# Mutating an antibody Fv against a Lichenibacterium DUF6894 protein

The target was a DUF6894 domain-containing protein from Lichenibacterium.

Target sequence: MPRYFFHRTDGDFDPDREGTELPNLNAARLEAIRYAAETVKDSPDQIWSSTPFRIEVSDDTGMLLSTVIILEIEAPAARGLRGSQVPDFAGR

Starting Fv, numbered sequentially along each chain: VH: QVQLRESGPGLVKPSQTLSLTCTVSGDSVTSSGYFWNWIRQRPGRGLEWIGYIHSSGGTKYNPSLRSRIAISLETAKNQLSLRLSSVSAADTAIYYCARAGVAGVDDEYHIYLDFWGQGTLVTVSS VL: DIQMTQSPSSLSASVGDRVTITCRASHNISNFLNWYQQKPGKAPKLLIYAASNLHSGVPSRFSGSGSRTDFTLTISSLQPEDFAAYYCQQDKSSSWTFGQGTRLEIK

In silico complex, binder last:
């Protein structure tokens, strides 16, 4: 079975060193979606980091095969409704 | 053929911020799977890894320097940058940018610095 | 941090000699070990990745071996262009570290 690598970006970069054997790319795409969902479920505020949350699927040569991105986009009209103690995230 | 070239001021005063850029040609800084690194070599010393930025925008920094480092990509110019704040004479070094490539070996994801810039000397002196 | 210690710090050798340089990691790094060559005034060049894999274009007289904590770079028959500094580097942890270097000089 092919081996796929599931790299996580959440401000920091966390490479998958071991990878996972899966039958095909569609299985890897579903696994990436599951991984992204489970990770964000445990810490949803991490999608507010300085870079978009993403899981990137690659082969053993580093070739990108699929990307899962989770974004929350605040409407411009809502910006004055956040309260006074948390303006923009740091580094912006 | 990928090429990297560092640029920036050769002299920086103590307590200021050191700012360097690395211009990449022959490939894109957003090409997937690459790590864009800064490494330095202080006089009479070996190599010290400063940190990287991955093509995704995620970073990792040397813990001993972490509070003073910012590495970023300038994708429109195909560049990466280093900012090192509050410099002292201990920060005098040759600064290199380098690409890290990847390979699967024994079913594990290996990372290695396969292309290096020529280096630029930065001196911190009043 | 994973500390990388090279031995010897320097050595003198003659053209044609077999040279061995060692690198010891403070923690098990499996085969996550790379070797670099640096000539005076030049940037480092990758020689070996994953402990034993020759990078493209590196002469076959270079070889790497070892795993876990103990690694060896060997030059089977030293050539004039091999007089340089050599560095090991681990990519196992999230903070990459280099050995202190080994300077190989002509005898």
């Amino acid at each position: 079975m092919p081996r796929y690598f599931f790299h996580r970006t959440d401000g920091d970069f966390d490479p998958d060193r071991e990878g996972t054997e899966l039958p095909n790319l569609n299985a890897a795409r579903l696994e990436a979606i599951r991984y992204a969902a489970e990770t964000v479920k445990d810490s949803p505020d991490q999608i507010w980091s300085s870079t978009p949350f993403r899981i990137e699927v690659s082969d053993d040569t580093g070739m990108l095969l699929s990307t899962v991105i989770i974004l929350e986009i605040e409407a411009p009209a809502a910006r004055g409704l956040r309260g006074s103690q948390v303006p923009d995230f740091a580094g912006r | 053929q990928v090429q990297l070239r560092e640029s920036g001021p050769g002299l920086v005063k103590p307590s200021q911020t050191l700012s360097l850029t690395c211009t990449v040609s022959g490939d894109s800084v957003t090409s997937s799977g690459y790590f864009w690194n800064w490494i330095r070599q202080r006089p009479g010393r070996g190599l010290e890894w400063i940190g990287y930025i991955h093509s995704s925008g995620g970073t990792k920094y040397n813990p001993s320097l972490r509070s003073r480092i910012a590495i970023s990509l300038e994708t429109a110019k195909n560049q990466l940058s280093l900012r090192l704040s509050s410099v002292s004479a201990a920060d005098t070094a040759i600064y290199y940018c380098a690409r890290a490539g990847v390979a699967g070996v024994d079913d594990e994801y290996h990372i290695y610095l396969d292309f290096w810039g020529q280096g630029t000397l930065v001196t911190v002196s009043s | 941090d994973i500390q990388m210690t090279q031995s010897p710090s320097s050595l003198s050798a003659s053209v044609g000699d077999r040279v061995t340089i060692t690198c010891r990691a403070s923690h098990n790094i499996s085969n996550f070990l790379n070797w670099y060559q640096q000539k005076p005034g030049k940037a480092p060049k990758l020689l070996i990745y994953a402990a034993s894999n020759l990078h493209s274009g590196v002469p076959s007289r270079f070889s790497g071996s070892g795993s876990r904590t103990d690694f060896t770079l060997t030059i089977s028959s030293l050539q004039p262009e091999d007089f340089a500094a050599y560095y090991c580097q681990q990519d196992k942890s999230s903070s990459w570290t280099f050995g202190q270097g080994t300077r190989l000089e002509i005898k």

All structures and binding effects were computed, not measured.

## The heavy-chain loops H2 and H3

The first variant combined heavy T59Y and Y109S, and predicted binding was much weaker than for the starting design, which remained the incumbent. In CDR-H2, T59 had made backbone hydrogen bonds with target G11 and F13. In CDR-H3, Y109 had nestled against target F5, H7, R17 and G62, hydrogen bonding to H7 and R17. Serine probably left that site unfilled, but the variant had no reliable pose, and either mutation could have been responsible.

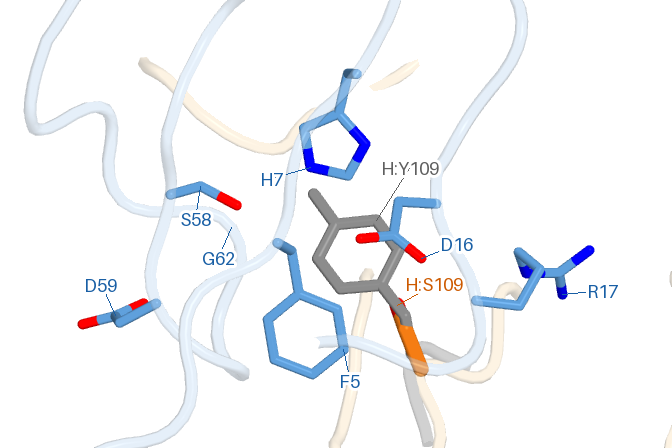
Heavy Y109S, with the old side chain gray, the new one orange, and target residues including F5, H7 and R17 blue. Here and below, any dashes link polar atoms that lie close in one sampled model; the text follows the consensus of the predictions, so the two can differ.

Heavy G104H, in CDR-H3, had a large negative predicted effect. The glycine had formed a backbone hydrogen bond with target D60, and so close an approach may leave no room for a ring. The histidine could not be placed with confidence.

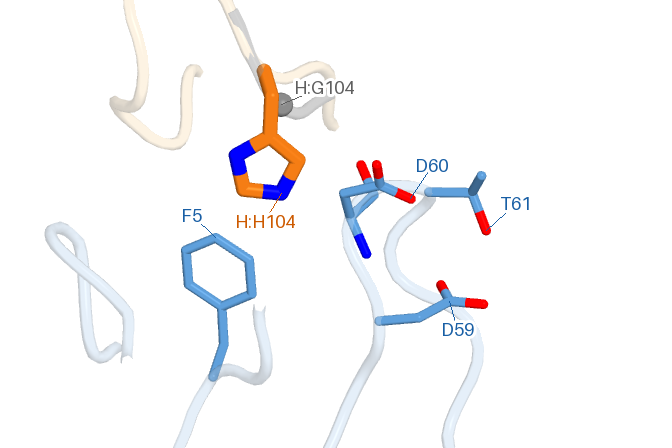
Heavy G104H beside target F5, D59, D60 and T61.

With heavy S56G and Y109W, predicted binding was far weaker. Glycine removed the side chain of CDR-H2 S56, which had hydrogen bonded to target T9, while tryptophan may have been too large for the tyrosine's site. No dependable complex emerged, and the two effects could not be separated.

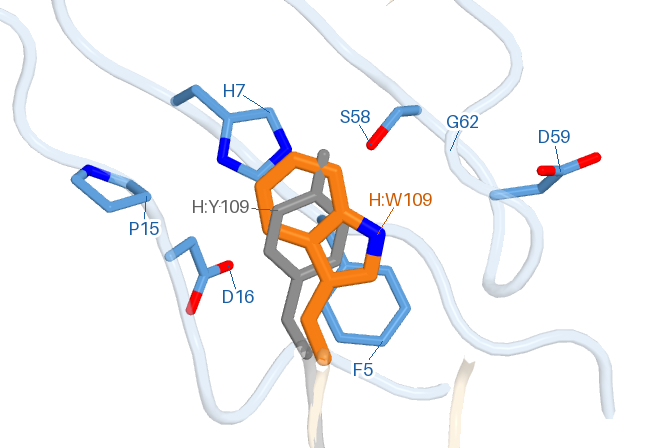
Heavy Y109W among target F5, H7, P15 and G62.

Heavy S56Q made predicted binding weaker. Glutamine traded the hydrogen bond to target T9 for packing against target R54 and E56, with its backbone bonding to R54. Elsewhere, light K92 lost its backbone hydrogen bond to target R17. The new contacts apparently did not repay the losses.

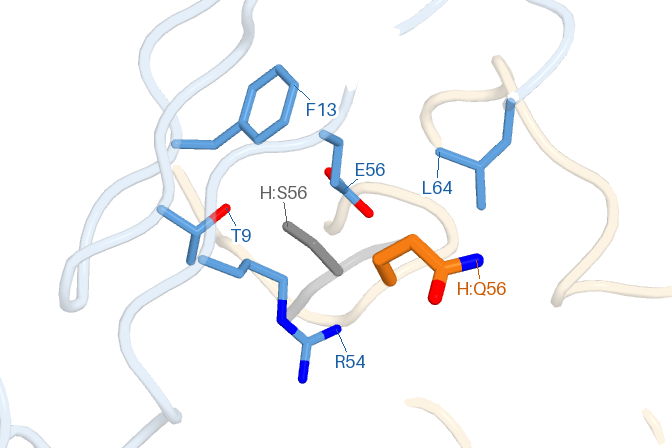
Heavy S56Q near target T9, R54 and E56.

For heavy Y109V alone, the predicted effect was strongly negative. No trustworthy pose was found, but valine lacks both the ring and the hydroxyl, so it presumably could not span the site between target F5, H7, R17 and G62. This variant isolated the tyrosine's importance.

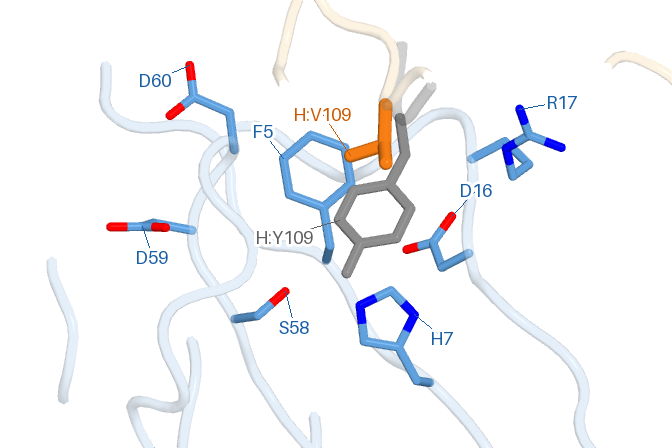
Heavy Y109V with target F5, H7 and R17.

## The backbone contact at heavy 59

Heavy T59P left predicted binding much weaker. Proline has no amide hydrogen and restricts the backbone, making it a poor fit where threonine had paired with the main chain of target G11 and F13. That explanation remained an inference, since the bound arrangement was uncertain.

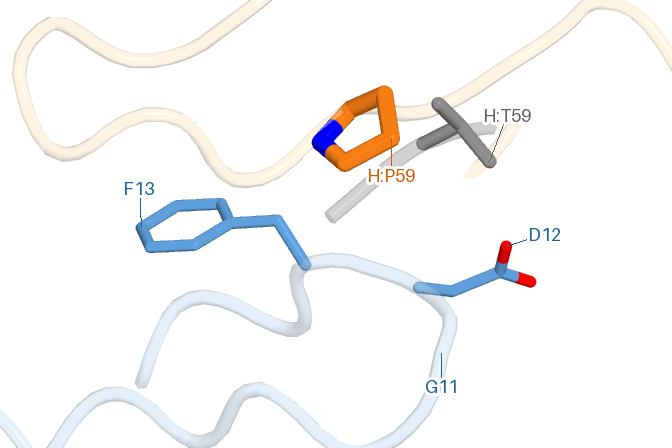
Heavy T59P beside target G11, D12 and F13.

The predicted effect of heavy T59V was roughly neutral, and the incumbent stayed. Valine preserved the backbone bonds to target G11 and F13. It has threonine's shape without the hydroxyl, suggesting that the hydroxyl contributed little.

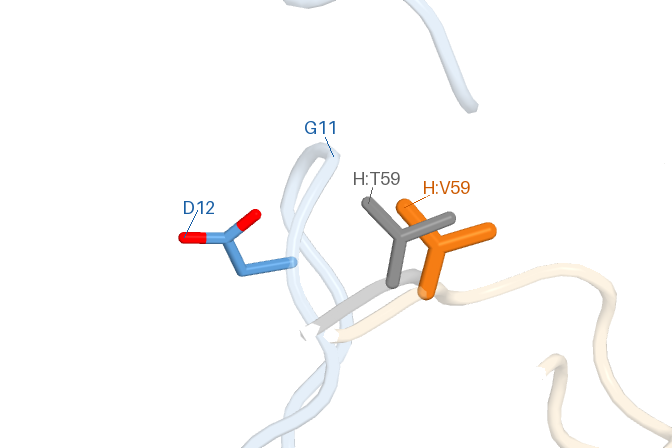
Heavy T59V beside target G11 and D12.

Heavy T59A gave weaker predicted binding. Alanine can in principle make the same backbone bonds, yet it yielded no convincing pose. Threonine and valine both branch at the beta carbon, which favors an extended backbone and may have held this segment ready to meet the target.

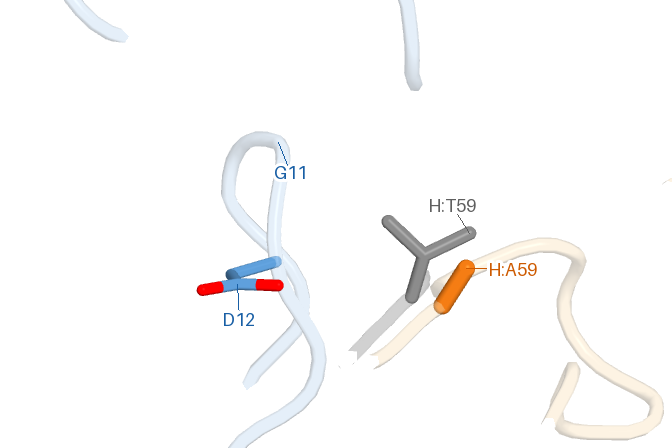
Heavy T59A beside target G11 and D12.

## The light-chain periphery and the H2 loop

Light N31K, in CDR-L1, had a positive predicted effect and became the incumbent. Neither asparagine nor lysine touched the target consistently. Heavy E108 was no longer close to the like-charged target E18, so reduced repulsion may have helped, although no direct contact explained the gain.

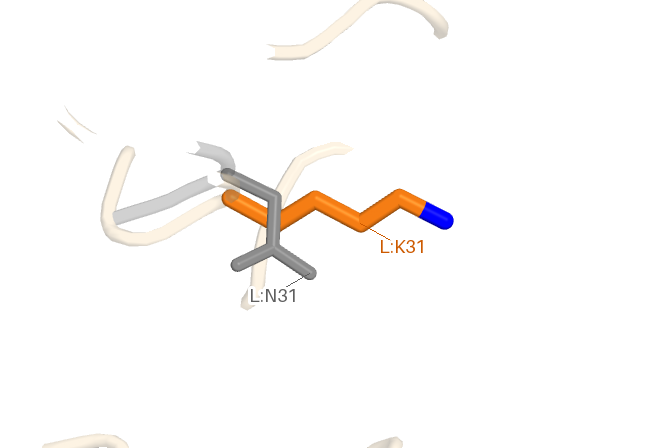
Light N31K, with no target residue near enough to be drawn.

Together, heavy G57Y and G58N made predicted binding far weaker. Both CDR-H2 glycines had only grazed the target, around T9 and G11. Larger residues may have crowded that surface or strained a turn that needed glycine's flexibility, but there was no reliable pose to distinguish these possibilities.

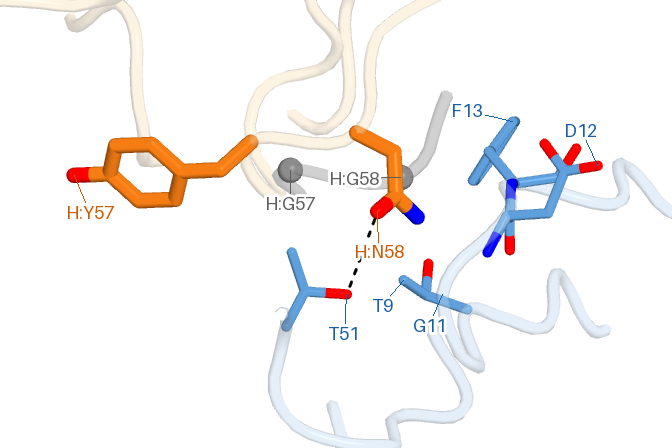
Heavy G57Y and G58N near target T9, G11, D12, F13 and T51.

Predicted binding was stronger with heavy S56T, which joined light N31K in the incumbent. In place of serine's bond to target T9, threonine packed against and hydrogen bonded to target E56, while its backbone bonded to target R54. Heavy S32 gained packing against target M63 and hydrogen bonding to the neighboring backbone, although heavy T59 lost its bond to target G11. Glutamine had also reached target R54 and E56, so threonine's advantage may have come from its compactness and its bond to E56.

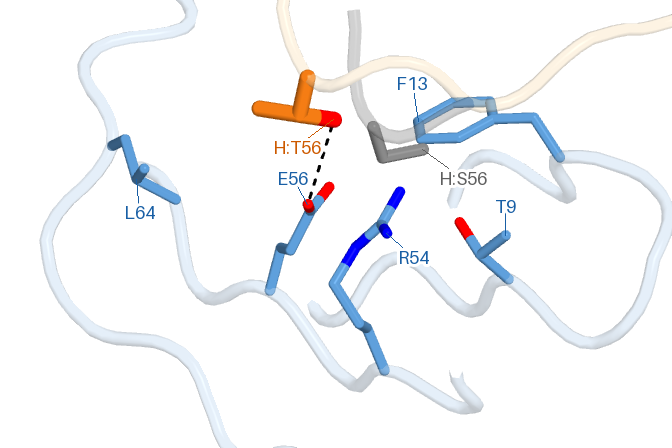
Heavy S56T near target T9, R54 and E56.

Pairing heavy K60Q with heavy L113I had a positive predicted effect, and both mutations were carried forward. In CDR-H2, glutamine gave up lysine's salt bridge to target D12 but still rested against that residue and bonded to the backbone of target F13. Heavy 113, in CDR-H3, had no persistent target contact before or after. The salt bridge seemed dispensable, perhaps because heavy R66 also paired with target D12. The contacts did not explain the gain, and neither mutation was tested alone.

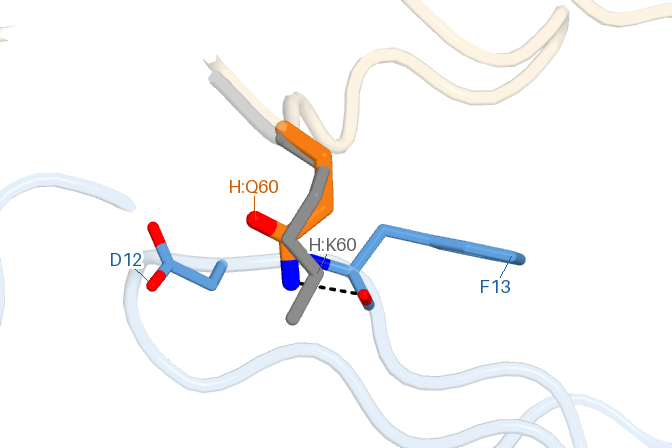
Heavy K60Q beside target D12 and F13.

## The aromatic contacts and their neighbors

Heavy D107Y with Y109V had a strongly negative predicted effect. Tyrosine at CDR-H3 position 107 still lay against target R3 and removed a repulsion with target E21, but it sacrificed the salt bridge to R3. Valine kept its backbone bonds to target R17, yet packed only against target F5 and made no bond to target H7. Contacts also shifted around heavy S32, G33 and T56. Given its earlier result, Y109V probably contributed, leaving the effect of D107Y unresolved.

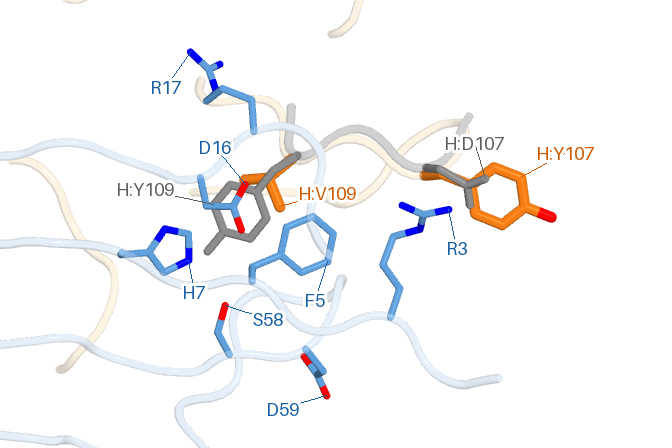
Heavy D107Y and Y109V with target R3, F5, H7 and R17.

When heavy G58L accompanied Y109T, predicted binding was much weaker. Leucine added bulk where glycine had skimmed target T9, F13 and R54, and threonine removed the ring that had lain against target F5 and H7. Either could have hurt, and the variant could not be positioned reliably.

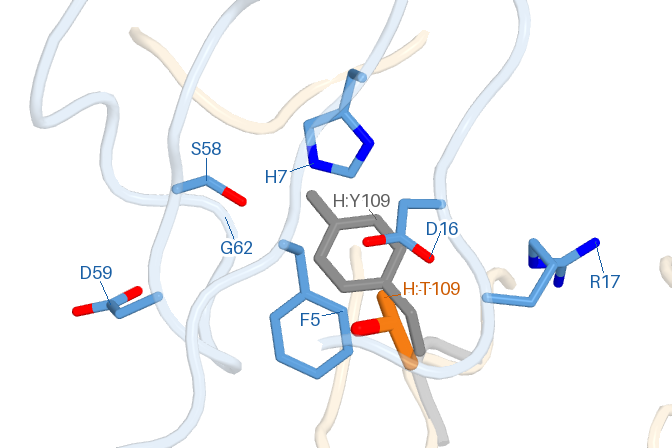
Heavy Y109T, laid onto the incumbent's pose, with target F5, H7 and R17.

Heavy H54F plus light F32W made predicted binding far weaker. The new rings still met the same partners, target F13 for heavy 54 and target R17 for light 32. However, heavy Y109 lost its packing against target G62, as did heavy I111 against target P15. These seemingly conservative aromatic swaps may have unsettled CDR-H3, though their separate roles were unknown.

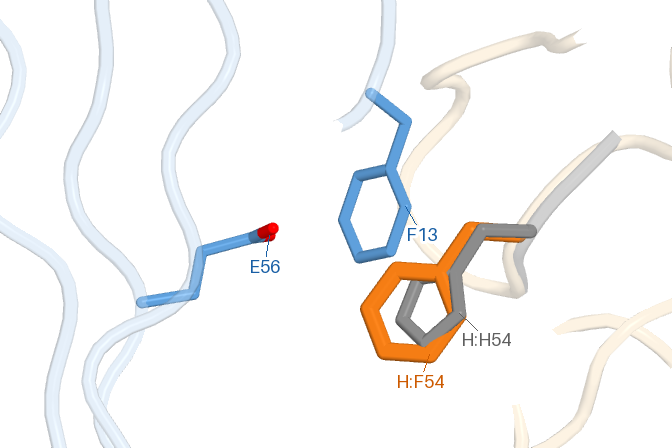
Heavy H54F near target F13 and E56.

The predicted effect of heavy T56I with Q60I was large and negative. The original polar residues had hydrogen bonded to target E56 and the backbone of target F13, respectively. Isoleucine side chains cannot form such bonds, a plausible cost that the uncertain pose could not confirm.

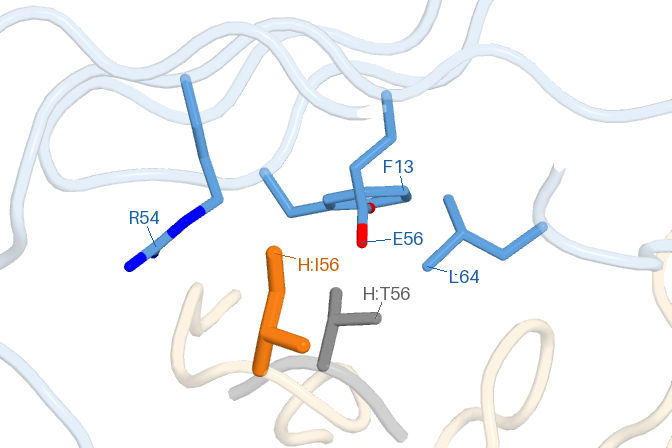
Heavy T56I near target F13, R54, E56 and L64.

Heavy S32W and Y52W together gave much weaker predicted binding. In CDR-H1, W32 exchanged serine's contacts for packing across target H7, E56, S58, G62 and L64 and a hydrogen bond to E56. In CDR-H2, W52 stayed against target F13. Heavy F35 gained contact with target P15, but heavy G33 lost its backbone bond to target G62, and heavy T56 lost its bonds to target R54 and E56. The added bulk may have displaced interactions worth more than those it created.

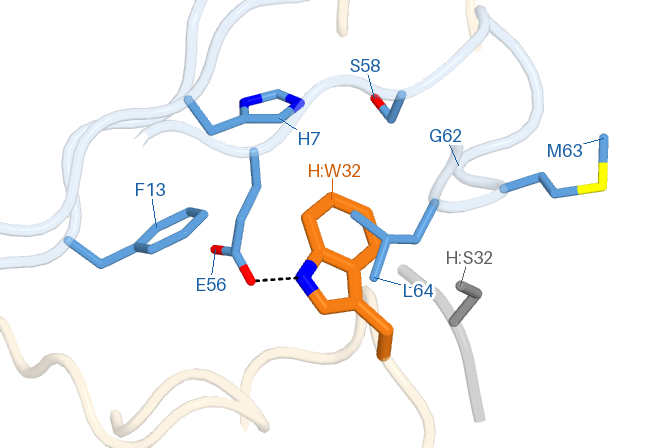
Heavy S32W among target H7, E56, S58, G62 and L64.

## The interface as a whole

The best design carried light N31K and heavy S56T, K60Q and L113I. Its predicted binding was much stronger than the starting design's, and its interface was modelled with confidence.

Final sequence: VH: QVQLRESGPGLVKPSQTLSLTCTVSGDSVTSSGYFWNWIRQRPGRGLEWIGYIHSTGGTQYNPSLRSRIAISLETAKNQLSLRLSSVSAADTAIYYCARAGVAGVDDEYHIYIDFWGQGTLVTVSS VL: DIQMTQSPSSLSASVGDRVTITCRASHNISKFLNWYQQKPGKAPKLLIYAASNLHSGVPSRFSGSGSRTDFTLTISSLQPEDFAAYYCQQDKSSSWTFGQGTRLEIK

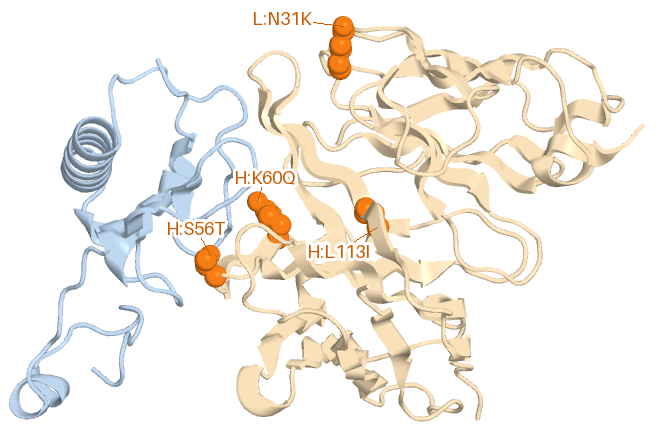
The final complex, with the target pale blue, the binder pale orange, and side chains that differ from the start as orange spheres.

The predictions favored tyrosine at heavy 109, lying among target F5, H7, R17 and G62. Target R17 was also held by heavy I111, aromatic light F32, acidic light D91 and the backbone of light K92. Target F13 met the rings of heavy F35, Y52 and H54, while heavy D107 and R66 supplied opposite charges for target R3 and D12.

Around these anchors, the predictions favored compact, polar threonine at heavy 56, a beta-branched residue at heavy 59 and glycine at heavy 104, along with lysine at light 31 outside the direct contacts. Paired mutations gave less certain support for a polar residue at heavy 60 and small ones at heavy 32, 57 and 58. The changes to avoid were replacing heavy Y109, putting proline where the backbone pairs with the target, and adding bulk where the loops already fitted closely.